User: The target is a bacterial isochorismatase family cysteine hydrolase.

Target sequence: MKTGLVIIDMLNDFQDGVLGNTAANDIVKPIQQLIDKARKDDDWVVIYGNDAHKPGDLEFSVFGEHALAGTKAADVIDDLAPAEGDEIINKRYYSVFTETDMDSVCKVYGLQRLVIVGQHTDCCVRHSSYDAFVRGLEVVVPSDATTVFEPLSEVPVEVRKQAALDYLKGIYDAEITTTAELLG

Starting minibinder: GRRNLSPEDRDARFERRKATFRRLVREYAAAMDAGDEEAAERVKAEARRNKISVRYIVRKYKVDRR

Here is the predicted structure of the unmutated complex.
């Protein structure tokens, strides 16, 4: 099955910058394992979906200035560094599809399924899952490879993440699984 | 000058913004612990000038105190 591993917003600004998220530390290892699998499988492609904002972007009214294109804040963290052959999608909105080349990437690789990982489960992951769903792509989310933004709420991360995963499953027909199950 | 920052300039910019955020959280905490409303408002004003989310400074303070 032609599969895109879509790694959303594993950027320096979301790790320990102005939107630092300690909950994101726990998903780095599962994502590394999935990248290693994807790079060895001719039916998989690794796709980074990265915030790359410009001054005045709409999100700044919500989050403040973050992940400006061309800055270290917008670079993928070193542990998950892109490699030759990976696709890089720069986005200015939550969904990896909005005003990007993602539709063309899906067509070029003949993608049937997206395995969506990274952050945040209830934001960019959710909106990207919606866009995949309406395009007829199968959506798979490994629960140990995604997380919510810890500082957003006093509600525990695991409660908020489970609610978000339930939403993806119930509303977008997403398969909720684990990294171990995908590795086989 | 040029279209892209040098690696050194990119690192320095990131470290400055990270340091600014952490300092503002510390100053907000000190103001709140002292009951100093004017100092707290000065921190918020500085956050806005630096395009740093006031909401997340306040939330970081609350999370750190839990």
């Amino acid at each position: 099955m032609k599969t895109g591993l879509v790694i959303i917003d594993m950027l320096n600004d979301f790790q320990d910058g102005v939107l630092g998220n300690t909950a994101a530390n726990d998903i780095v290892k599962p994502i590394q394992q999935l990248i290693d699998k994807a790079r060895k499988d001719d039916d998989w492609v690794v796709i980074y979906g990265n915030d790359a904002h410009k001054p005045g972007d709409l999100e700044f009214s919500v989050f403040g200035e973050h992940a400006l294109a061309g800055t270290k804040a917008a670079d993928v963290i070193d542990d998950l560094a892109p490699a030759e052959g990976d696709e890089i999608i720069n986005k200015r909105y939550y969904s990896v599809f909005t005003e990007t080349d993602m539709d063309s990437v899906c067509k070029v690789y003949g993608l049937q399924r997206l395995v969506i990982v990274g952050q945040h489960t209830d934001c960019c992951v959710r909106h990207s899952s919606y866009d995949a769903f309406v395009r007829g792509l199968e959506v798979v989310v490994p629960s140990d490879a995604t997380t919510v933004f810890e500082p957003l709420s006093e509600v525990p991360v695991e409660v908020r993440k489970q609610a978000a995963l339930d939403y993806l499953k119930g509303i977008y027909d997403a398969e909720i699984t684990t990294t171990a199950e995908l590795l086989g | 000058g040029r279209r892209n920052l040098s690696p050194e300039d990119r690192d320095a910019r990131f470290e400055r913004r990270k340091a600014t955020f952490r300092r503002l959280v510390r100053e907000y905490a000190a103001a709140m612990d002292a009951g100093d409303e004017e100092a707290a408002e000065r921190v918020k004003a500085e956050a806005r000038r630096n395009k740093i989310s006031v909401r997340y400074i306040v939330r970081k303070y609350k999370v750190d105190r839990r």

All structures and outcomes here are computed predictions, not laboratory measurements. What does the binder mutation R22->P do?

Model: R22->P is predicted to be neutral, so the starting design remains the reference. Binder R22, in helix 1, only grazes target D16, and proline makes no lasting contact. Salt bridges rearrange elsewhere, with binder E15 replacing D11 as the partner of target K72, but to no net effect.

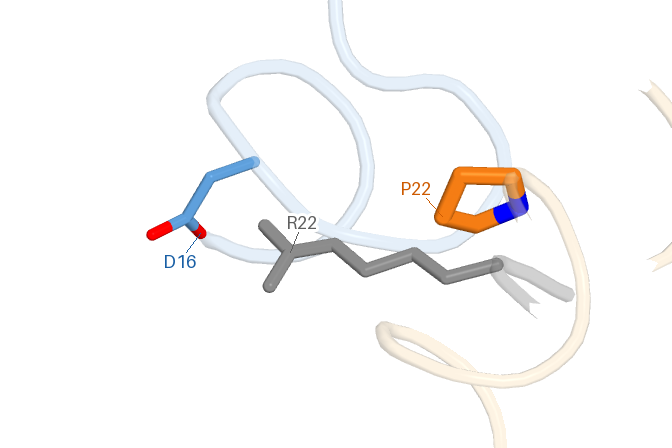
R22->P near target D16, with the old side chain in gray, the new one in orange and the target in blue. Dashes in these pictures mark polar contacts in a single prediction; the text counts only contacts that most of the models share.

User: What about R59->M?

Model: Predicted affinity increases, and this variant becomes the reference. In binder helix 3, R59 lies against target P151 and L152 and hydrogen-bonds to the L152 backbone. Methionine gives up that bond and rests on target P151 and S153, while binder Y56 gains contact with target L152 and binder K62 with target E154. A flexible, uncharged side chain may suit this proline-containing loop better.

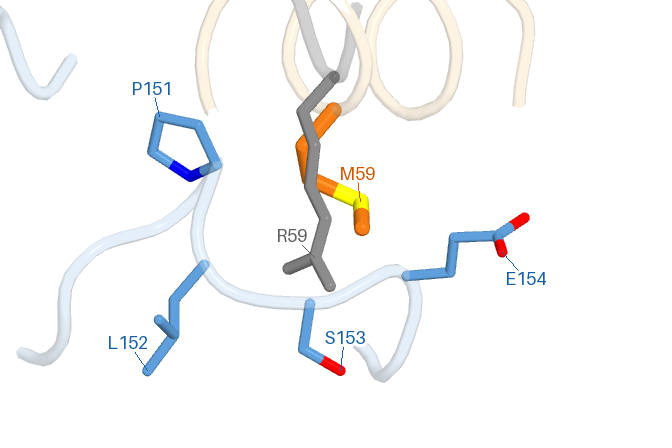
R59->M beside target P151, L152, S153 and E154.

User: How does V63->I fare?

Model: Predicted binding is about the same, so valine stays. Binder V63, in helix 3, touches target E150. The larger isoleucine also reaches target P151, without apparent benefit.

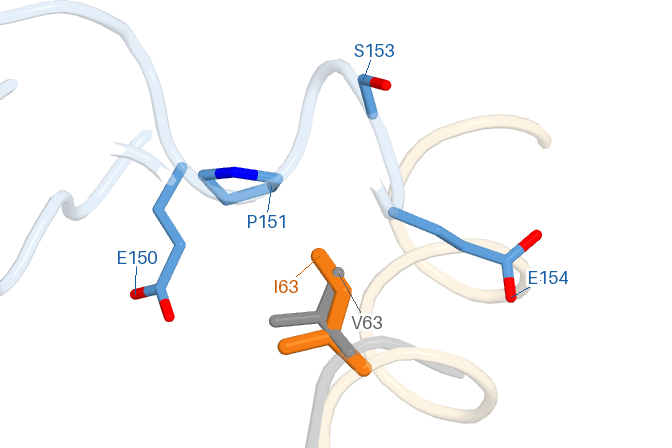
V63->I with target E150, P151, S153 and E154.

User: And R22->H?

Model: This mutation is predicted to be neutral and is not kept. Like arginine, histidine only brushes target D16, so little changes at the interface.

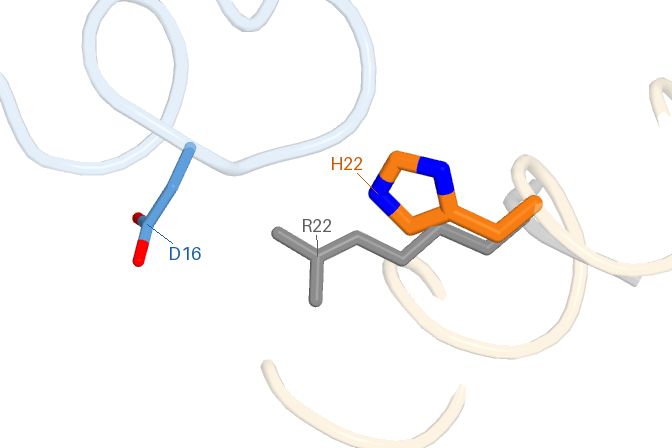
R22->H near target D16.

User: What happens with V63->K?

Model: The variant is predicted to bind more weakly, and the reference keeps V63. Lysine retains the contact with target E150, adds a salt bridge to it, and hydrogen-bonds to the backbone of target E150 and S153. Elsewhere, however, binder F21 loses target V18, and binder Y56 shifts from target F63 and L152 toward V18 and G20. The new polar bonds may not repay the cost of stripping water from lysine and rearranging the packing.

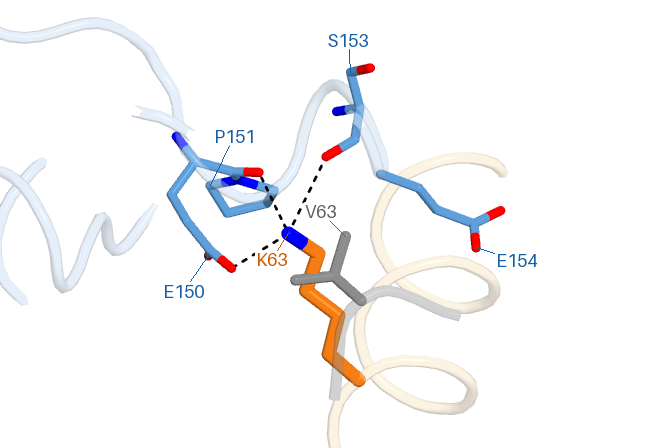
V63->K beside target E150, P151, S153 and E154.

User: What does D11->M do?

Model: It is predicted to destabilize the complex, so D11 stays. This aspartate in binder helix 1 forms a salt bridge with target K72. Methionine still touches that lysine but cannot pair with its charge, which probably explains the loss.

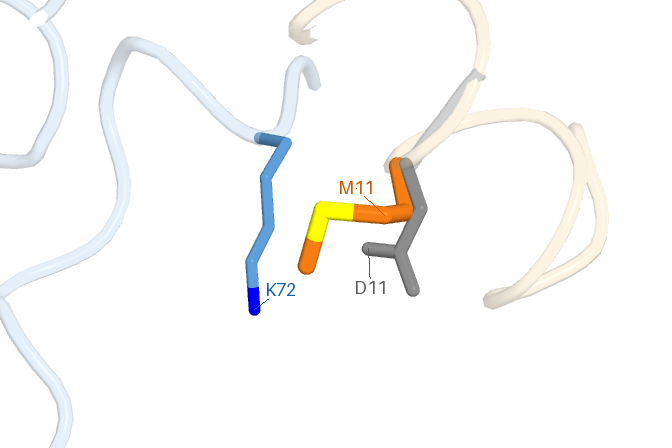
D11->M next to target K72.

User: How about R22->N?

Model: Predicted affinity is essentially unchanged, and the reference stands. The faint contact with target D16 disappears. Binder Y56 also shifts as it does with V63->K, which suggests that this shift alone does not explain that variant's weaker predicted binding.

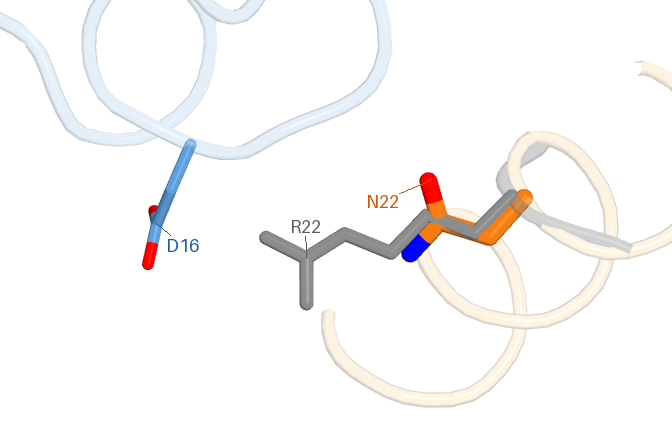
R22->N near target D16.

User: What is the effect of F21->M?

Model: The variant is predicted to bind more tightly and becomes the reference, now carrying F21->M/R59->M. Both side chains reach from binder helix 1 to target V18. With methionine, binder Y56 gives up target F63 and L152 and hydrogen-bonds to the backbone of target G20, while binder K60 meets target P151. A more flexible hydrophobic residue may let the helices settle better, though the contacts do not establish the cause.

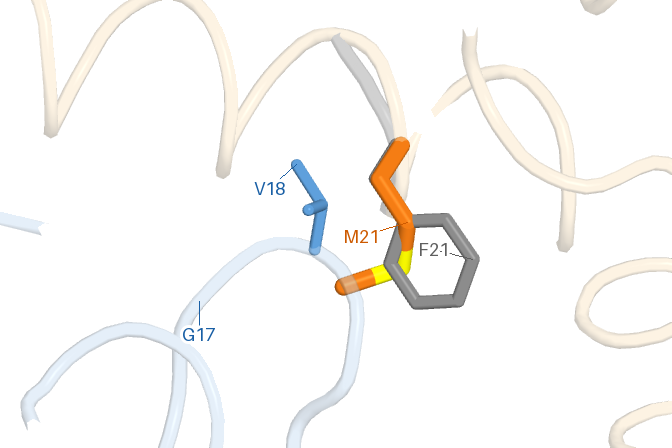
F21->M with target G17 and V18.

User: And R3->E?

Model: It is predicted to be neutral, so R3 remains. This binder loop residue sits near the like charge of target K54. Glutamate removes that possible repulsion but finds no stable partner, suggesting that charge matters little here.

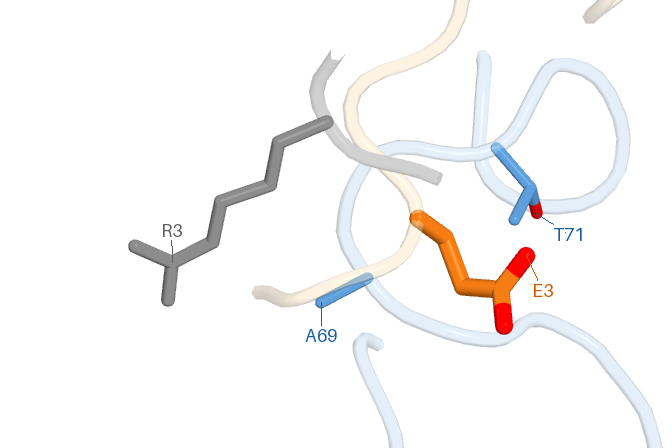
R3->E with target A69 and T71.

User: What does K51->L change?

Model: Predicted binding holds level, and the mutation is not carried forward. Binder K51, in a loop, lies against target E65, forming both a salt bridge and a backbone-to-backbone hydrogen bond with it. Leucine keeps the packing and the backbone bond. Binder R17 gains a salt bridge to target E65, perhaps replacing the lost one.

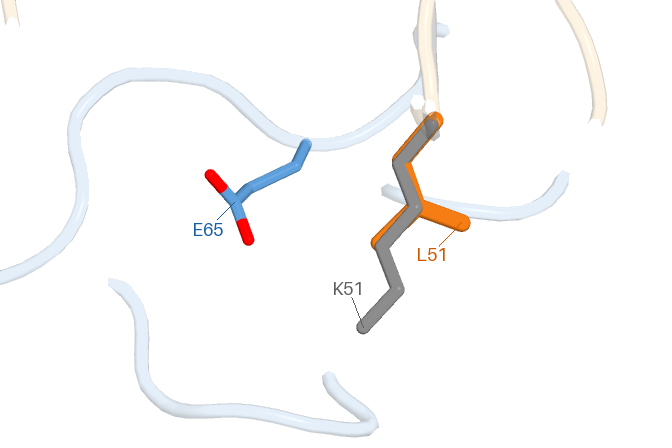
K51->L beside target E65.

User: How does R22->K compare?

Model: Predicted affinity stays about the same, so R22 is retained. Lysine preserves the charge but has no persistent contact with target D16. Together with proline, histidine and asparagine, it suggests that this position contributes little to the interface.

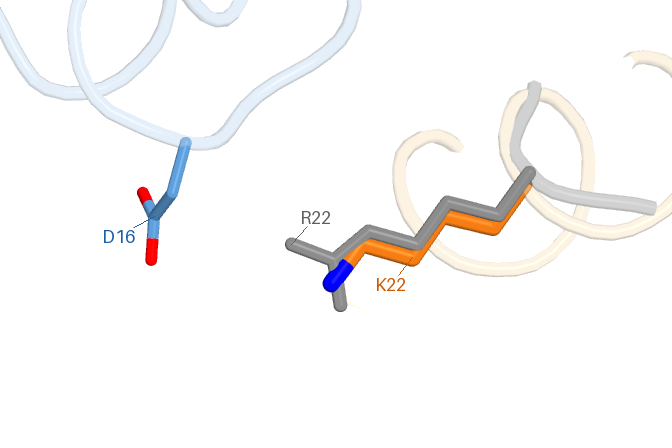
R22->K near target D16.

User: What about Y56->L?

Model: The mutation is predicted to be neutral, and tyrosine stays. From binder helix 3, Y56 touches target L19, G20, F149 and P151 and hydrogen-bonds to the G20 backbone. Leucine keeps only target F149 and P151, so covering that hydrophobic patch may be enough.

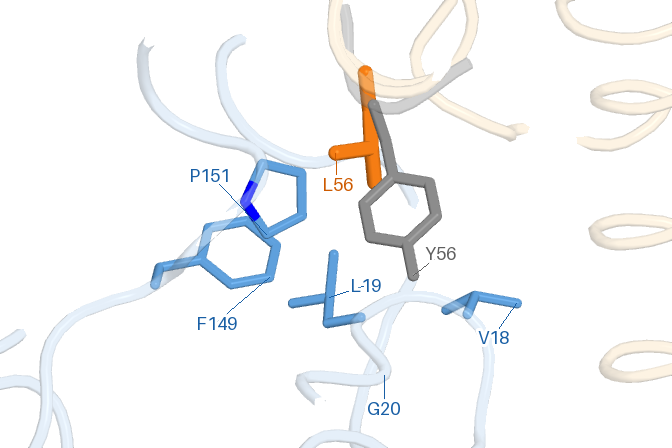
Y56->L among target V18, L19, G20, F149 and P151.

User: And K51->G?

Model: Predicted binding is neither stronger nor weaker, leaving the reference as it is. Glycine loses the side-chain packing and salt bridge with target E65 but keeps the backbone hydrogen bond. Binder R17 again pairs with target E65, so the lysine side chain appears dispensable.

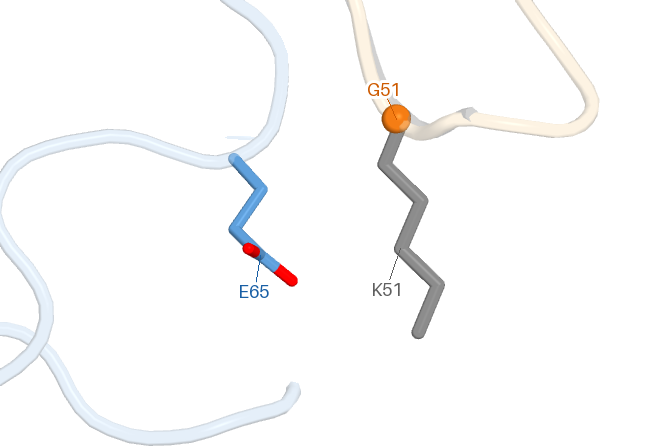
K51->G next to target E65.

User: What happens with R17->W?

Model: Predicted affinity decreases sharply, and R17 is kept. This arginine in binder helix 1 rests on target V18 and hydrogen-bonds to the backbone of target E65. Tryptophan touches both but hydrogen-bonds to target D13 instead. Although some contacts form nearby, binder R13 loses its salt bridge to target E65, and binder R55 its hydrogen bond to the target L152 backbone. The rigid ring probably cannot reproduce arginine's polar reach and disturbs how the binder sits.

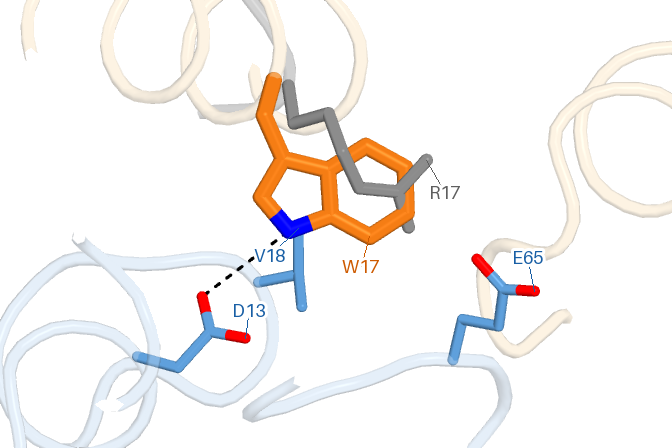
R17->W with target D13, V18 and E65.

User: How does M59->L fare?

Model: Predicted binding is weaker, so methionine stays. Leucine touches target L152 in place of P151 and S153, and binder Y56 loses both its contact with target L19 and its hydrogen bond to target G20. Hydrophobicity alone seems insufficient, and the longer, unbranched methionine may fit this loop better.

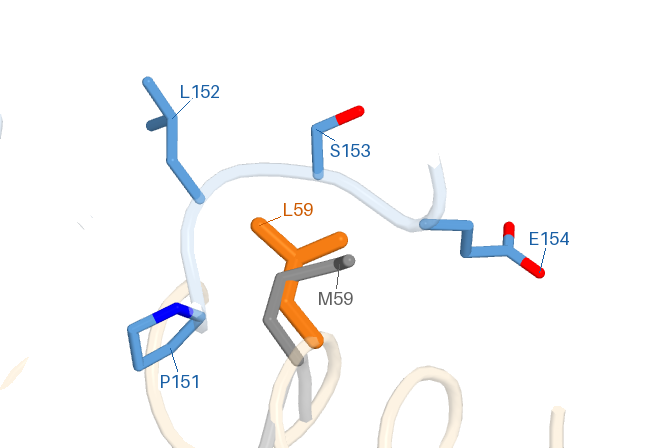
M59->L beside target P151, L152, S153 and E154.

User: And M59->E?

Model: It is predicted to be strongly deleterious and is not adopted. The variant cannot be placed reliably on the target, so its contacts are unknown. Methionine lies on target P151 and S153, in a loop that also holds E150 and E154, and a negative charge would plausibly be repelled there.

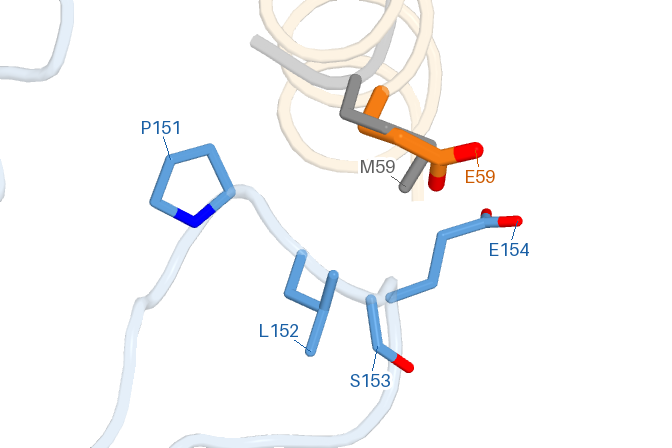
M59->E laid onto the reference pose, with target P151, L152, S153 and E154.

User: What does K51->D do?

Model: Predicted affinity is about level, and K51 remains. Aspartate replaces the salt bridge with a like charge near target E65, yet keeps the backbone-to-backbone bond, adds a hydrogen bond to that residue's backbone and touches target G64. As with leucine and glycine, the preserved main-chain contact may explain the tolerance.

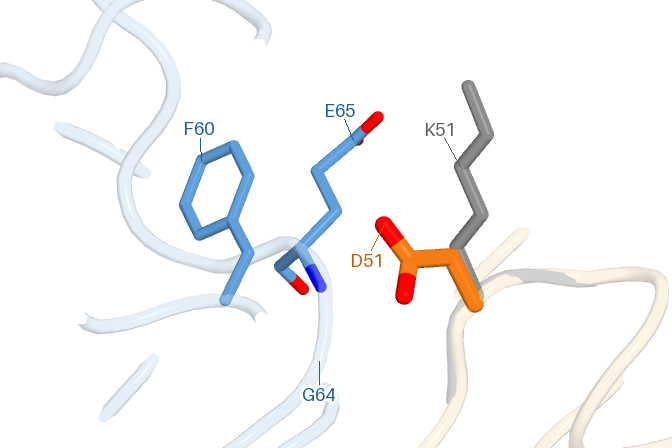
K51->D with target F60, G64 and E65.

User: What about F14->R?

Model: The variant is predicted to bind far more weakly, so F14 stays. In binder helix 1, the phenylalanine nestles among target N12, D16, G17, K72 and A73. The arginine variant yields no dependable bound structure. A likely reason is that a charged, flexible side chain cannot replace the ring's packing, especially beside the positive target K72.

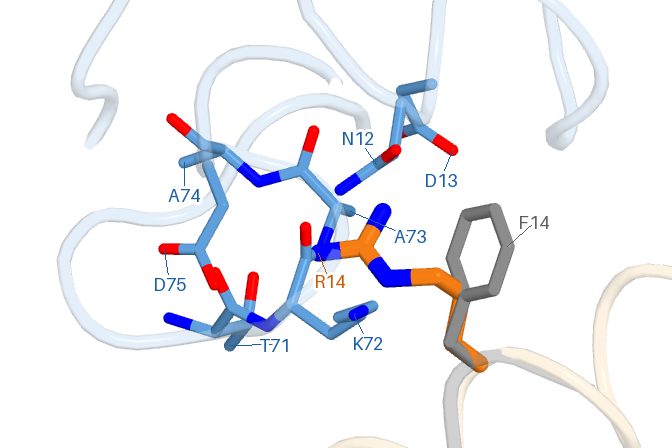
F14->R laid onto the reference pose, with target N12, D13 and T71 through D75.

User: Which design ranks best overall?

Model: The F21->M/R59->M variant, which is predicted to bind far more tightly than the starting design.

Its sequence: GRRNLSPEDRDARFERRKATMRRLVREYAAAMDAGDEEAAERVKAEARRNKISVRYIVMKYKVDRR

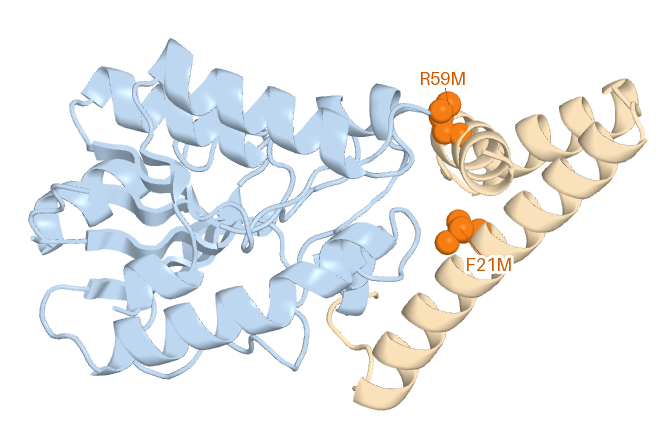
The whole complex, with the target in pale blue, the binder in pale orange and the F21->M/R59->M side chains as orange spheres.

User: What does this target want from a binder?

Model: In binder helix 1, the predictions favor phenylalanine at 14 against target N12, G17, K72 and A73, arginine at 17 reaching the target E65 backbone, and an acidic residue at 11 facing target K72. At binder position 21, they prefer methionine to phenylalanine against target V18. Binder R10, R13 and K18 form modelled salt bridges with target D75, E65 and D16, respectively, though no variant mutates them.

In binder helix 3, the predictions favor nonpolar packing along the target loop from F149 to S153: methionine at 59, tyrosine or leucine at 56, and valine or isoleucine at 63. Binder positions 3 and 22 tolerate the substitutions tried, as does 51, which holds target E65 through its backbone.

For predicted affinity, the binder changes most worth avoiding are arginine at 14, tryptophan at 17 and glutamate at 59. Methionine at 11, leucine or arginine at 59, and lysine at 63 are also disfavored.